Engineer: The target is PrdX deacylase domain-containing protein 1 from Clupeocephala. Its site mixes greasy side chains with charged and polar groups, so how can a minibinder cover the former without stranding the latter?

Target: MLRWRVPICLNSVSFLFKLTMATPDLRTELVKYLESLNIQTVCVDHPPVFTVEEMMPHLQDLSGAVTKNLFLKDKKKKGLWLVSVRHDRPVNLNDLAKKLGLGSGNLRFAEEAAMLEKLKVGQGCATALALFCDKEQSVKVVLDSDLVNGGHERVYFHPMTNAGSMGLKPEDLLKFLKETGHEPVLQSFD

Starting binder: MMTREEIKAELVRLLLENGFAGDLEEAERDAEDILRYAERNGVELPTPEKVKAFLDFPQGFVVVR

Co-folded model of the target and the binder:
Amino acid sequence: MLRWRVPICLNSVSFLFKLTMATPDLRTELVKYLESLNIQTVCVDHPPVFTVEEMMPHLQDLSGAVTKNLFLKDKKKKGLWLVSVRHDRPVNLNDLAKKLGLGSGNLRFAEEAAMLEKLKVGQGCATALALFCDKEQSVKVVLDSDLVNGGHERVYFHPMTNAGSMGLKPEDLLKFLKETGHEPVLQSFD
Amino acid sequence: MMTREEIKAELVRLLLENGFAGDLEEAERDAEDILRYAERNGVELPTPEKVKAFLDFPQGFVVVR
């Protein structure tokens, strides 16, 4: 059965998971990967956030575009999509499906199990930066074209955790995606 | 104060309008799942305004099974 209340899901299941897990810090692995590409970043730590409304008070002093990230599935073709959009832009999944050549109603939020498997992040943590974990290029990428064409100094994403935000230059975002093997679809959300 | 039925009807409308559900049957199923989740966990039923805020500007949301 589907669950829509993010904090409650994370508190009940995530607490038990954290008590039993001894895994590598994927934020550290991301930083090492970005350093290997000579990509400089700016980082801000904050409490875990699950909505744009919770996130923005922590990021108001930053120069650049703050993103939101949607991890979606195509019901018919079983494809997985990561959509990165400027935080203040509404996204209608039916309209996006039409623009991508998918049938209306075929895009919906993916299951956490799929995101954990492909991107190694859970509830509230979807990020384009997790694509370095997608070794099989199973996830298709959509970027809001404003993120790269809007003249922003940096674009901000969660760095494998929703308790922080990491900014990088738009050209470095494109370099990162290319190096991970992900060619983004540039989409207008105007 | 909205009844459960009124909250559900509004959730269905929001799920369709924001493109989270592709048809009425899916929207009704998803709305019922949201309400049952709150009930099972002893949490107050979400207002449509609170759900709309999550649906308009989600960050990293995924469906939990």

Analyst: That depends on both side-chain fit and hydrogen bonding. Every structure and outcome here is computed, with none confirmed by experiment. The starting binder, our first reference, has no reliably predicted placement.

Engineer: What about R40Y+A53S+F54Q, in the binder's second and third helices?

Analyst: The variant ranks worse. Neither it nor the reference docks convincingly, so contacts offer no explanation.

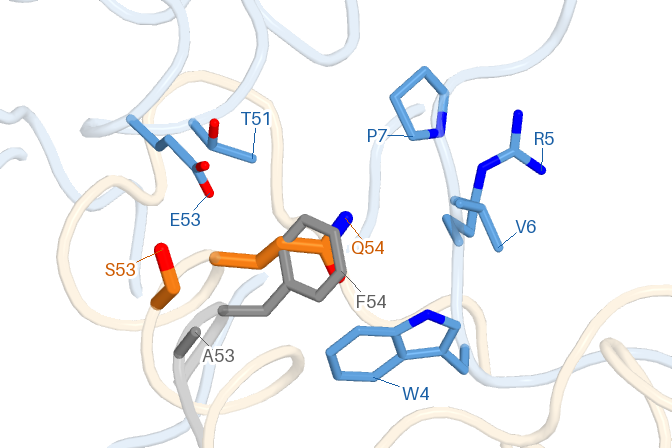
F54Q and A53S with target residues including T51 and E53; old side chains are gray, new ones orange and target residues blue. In every panel, a dashed line is a polar contact in that particular model; a bond that most other predictions lack is treated as absent in the text.

Engineer: And Y37L, in helix 2?

Analyst: Predicted affinity is about unchanged. The leucine grazes target Q123, but the reference stays.

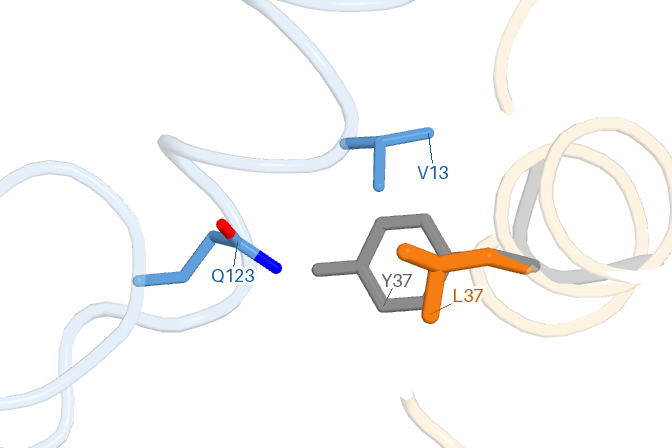
Y37L with target V13 and Q123, the old binder overlaid on the new pose.

Engineer: What if D33L removes a charge from that helix?

Analyst: It ranks about level, and the placement remains uncertain.

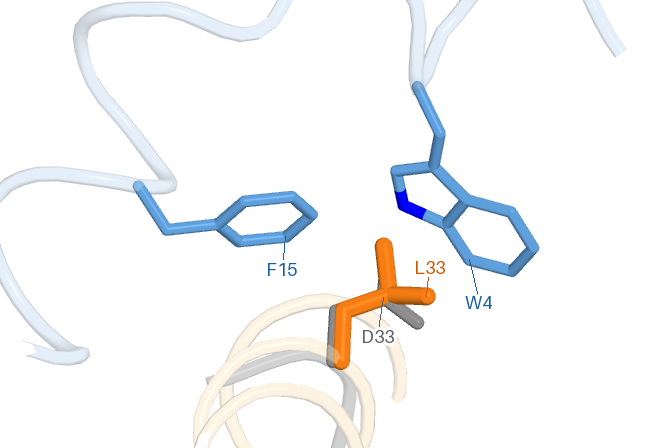
D33L with target W4 and F15, the old binder overlaid on the new pose.

Engineer: G60L, in the loop after helix 3?

Analyst: It is expected to reduce affinity. Leucine restricts a backbone more than glycine does, but without a trustworthy pose that reason is a guess.

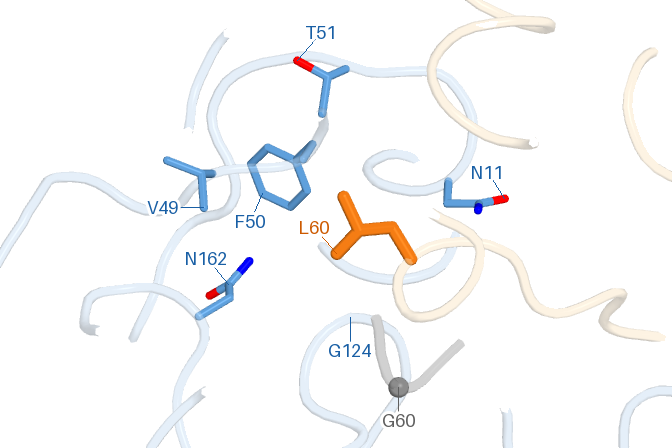
G60L with target F50, T51 and G124, the old binder overlaid on the new pose.

Engineer: Does P58G, in the same loop, matter?

Analyst: The ranking hardly moves. Loosening the backbone leaves the docking unresolved.

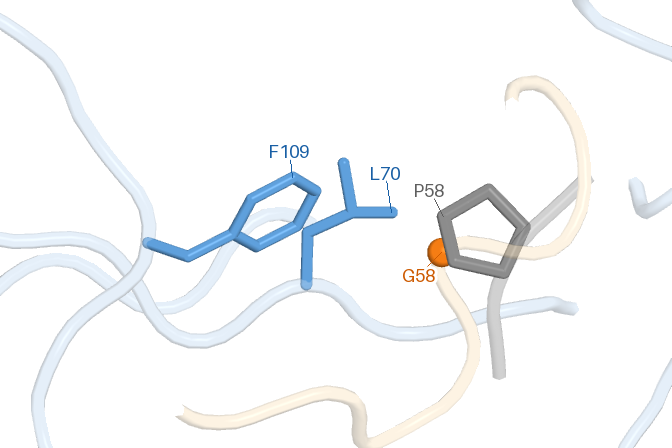
P58G with target L70 and F109.

Engineer: And F61L, further along?

Analyst: Predicted affinity holds steady. The leucine rests against target F109, but we still keep the starting sequence.

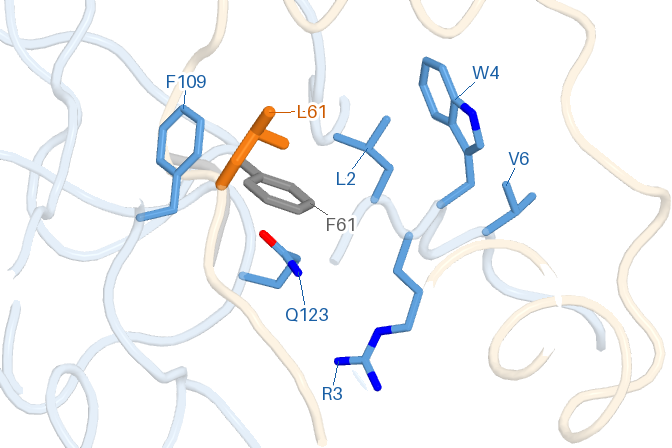
F61L with target residues including F109 and Q123.

Engineer: What does F20V do, in the loop after helix 1?

Analyst: Predicted affinity increases greatly, making this the reference. The binder had no dependable pose before, and now the valine just brushes target F109. So slight a contact does not explain the gain.

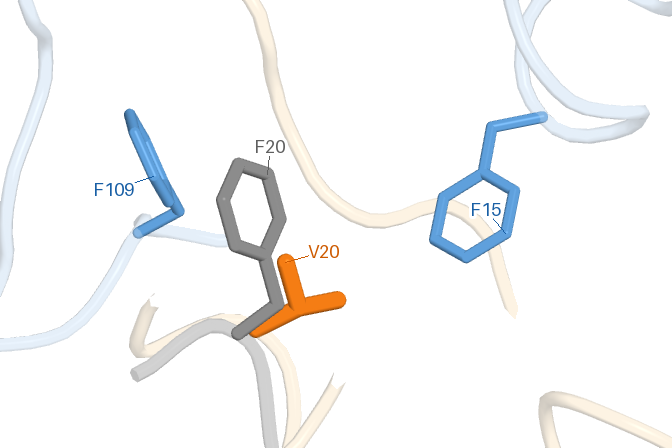
F20V with target F15 and F109, the old binder overlaid on the new pose.

Engineer: Next, P46T+F57Y+V62T, all in loops?

Analyst: This ranks far better and is carried forward. Position 46 makes no lasting target contact either way. Binder F57 touched target V52 and bonded to its backbone; Y57 gives up that bond but lies against target T51, V52, M55 and K68. Binder T62 loses valine's packing with target F71 and A110, stays against E111, E112, M115 and Q123, and hydrogen-bonds to Q123, previously bonded through the binder's backbone.

The new hydroxyls plausibly suit these partly polar surroundings. However, the pose shifts too, settling binder V20 against target L93 and F109, and no single mutation can take the credit.

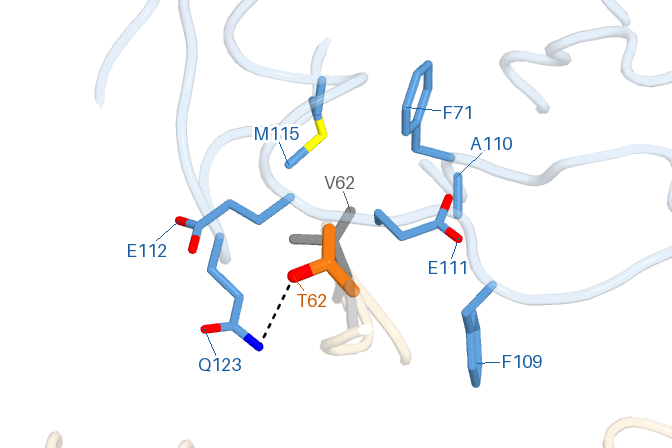
V62T with target E111, E112, M115 and Q123.

Engineer: Then Y57W, a larger ring?

Analyst: Predicted affinity stays much the same, so tyrosine remains. Tryptophan keeps its contacts, adds target F50 and H87, and bonds to the target's T67 backbone. Meanwhile binder Y37, R40 and V43 lose contacts, which may cancel the benefit.

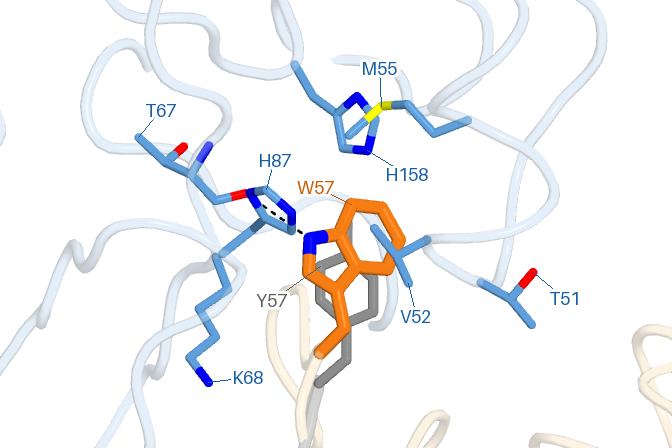
Y57W with target T51, V52, M55, T67, K68 and H87.

Engineer: What happens with V20F, restoring the original residue?

Analyst: It is expected to enhance affinity and becomes the reference. Like valine, phenylalanine meets target L93 and F109. Its backbone bond to target R108 goes, while binder E17 gains one to target N92. The ring may fill this greasy patch better in the shifted pose. Since valine was favored earlier, the preference seems to depend on the rest of the binder.

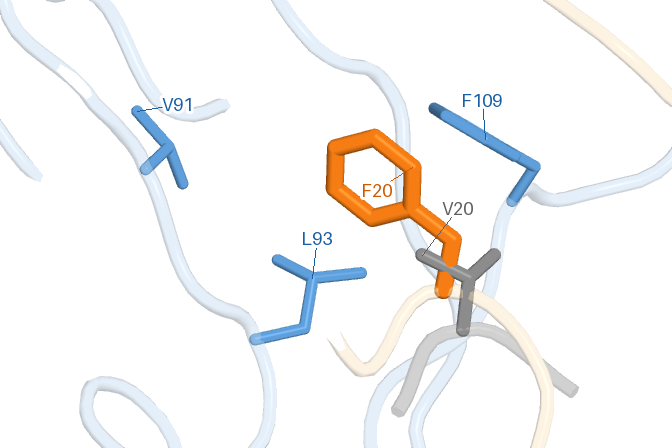
V20F with target V91, L93 and F109.

Engineer: How about D56E+G60T+V63Y, at the end of helix 3 and beyond?

Analyst: Predicted affinity decreases sharply. Position 56 keeps its backbone bond to target K68. Binder G60 paired with the backbones of target N69 and G124, whereas threonine bonds to Q123 instead. Binder Y63 retains valine's backbone pairing with target A110 and adds E112, but no longer rests on F109. Binder Q59 also loses a bond to target N69. A side chain at 60 may crowd this close approach, though these mutations cannot be judged separately.

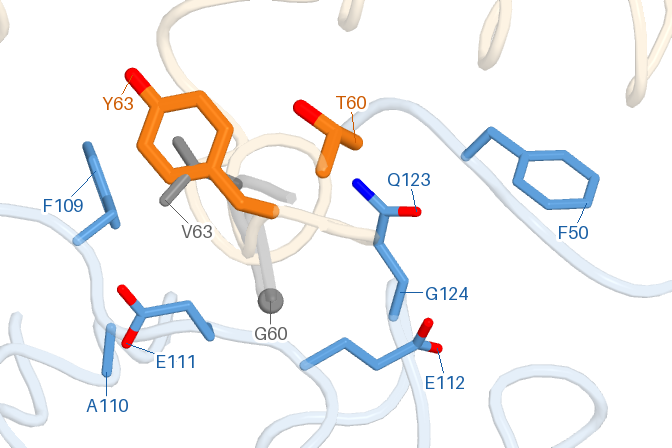
V63Y and G60T with target F109, A110, E112, Q123 and G124.

Engineer: And V43I, in the loop after helix 2?

Analyst: It ranks far worse. Valine touches target F50 and T51, isoleucine only F50. Binder V63 also comes away from target F109, although binder K50 gains a salt bridge to target E53. The extra carbon may disturb a snug fit, but the contacts only partly account for so large a drop.

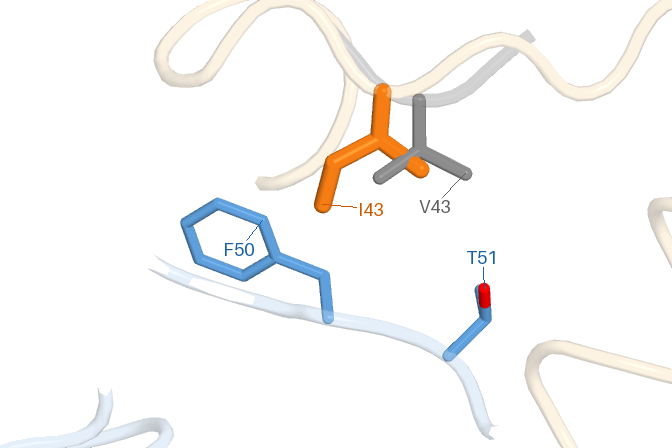
V43I with target F50 and T51.

Engineer: What about F20W?

Analyst: This is expected to reduce affinity. Tryptophan still meets target L93 and F109 and adds a bond to the V91 backbone. Yet binder E17, E26 and V43 lose contacts with target N92, R108 and T51 respectively, suggesting that the bulkier ring displaces the binder.

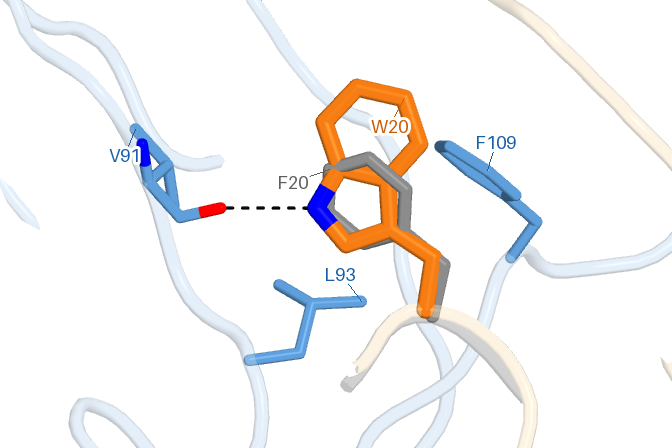
F20W with target V91, L93 and F109.

Engineer: E26L, in helix 2?

Analyst: It ranks about the same, and glutamate stays. Leucine still leans on target R108 but cannot form glutamate's salt bridge. Binder D30 takes over that pairing, perhaps compensating.

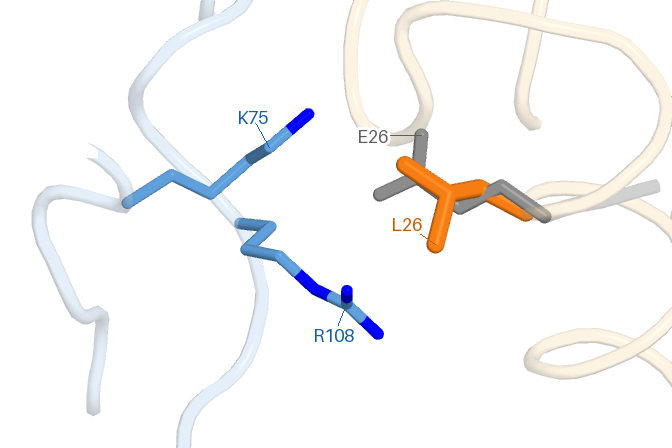
E26L with target K75 and R108.

Engineer: And D56N, closing helix 3?

Analyst: Predicted affinity decreases. Both residues make a backbone bond to target K68, so the contacts do not explain it. Losing a negative charge near that lysine might.

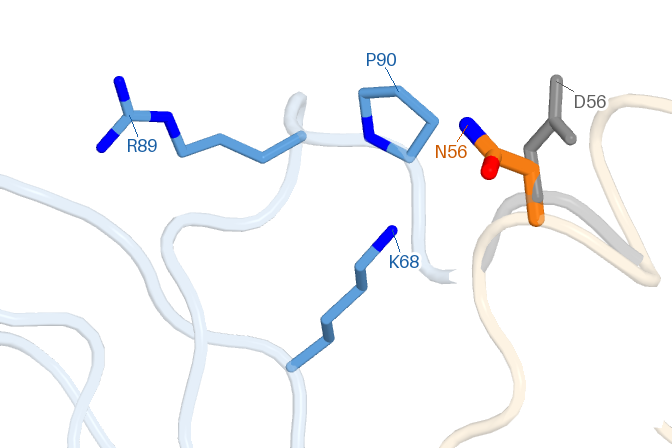
D56N with target K68, R89 and P90.

Engineer: Which design comes out best overall?

Analyst: The reference after V20F. It differs from the start only by P46T+F57Y+V62T, ranks far better and has a confidently predicted interface.

Final binder: MMTREEIKAELVRLLLENGFAGDLEEAERDAEDILRYAERNGVELTTPEKVKAFLDYPQGFTVVR

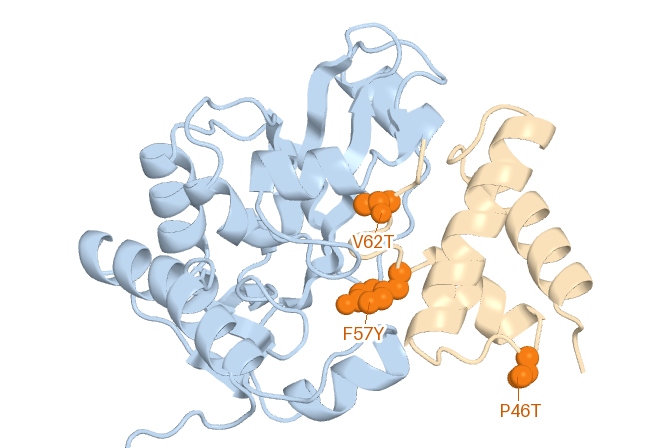
The final complex, target pale blue and binder pale orange, with side chains that differ from the start as orange spheres.

Engineer: So what does this target want?

Analyst: The predictions favor a binder whose last loop lies closely along the site. Binder Q59 and G60 hydrogen-bond to target N69 and G124, V63 pairs with the target's A110 backbone, and T62 offers a small polar side chain to target Q123. Position 57 suits a large aromatic, tyrosine or tryptophan, against target V52 and M55.

Binder F20, P58, F61 and V63 supply hydrophobic cover for target F109, while Y37 and a compact V43 meet target F50. Aspartate is preferred to asparagine at 56, and an acid at 26 or 30 can pair with target R108.

The predictions disfavor tryptophan at 20, isoleucine at 43 and, less certainly, any side chain at 60. Extra bulk appears unhelpful here when it costs contacts elsewhere.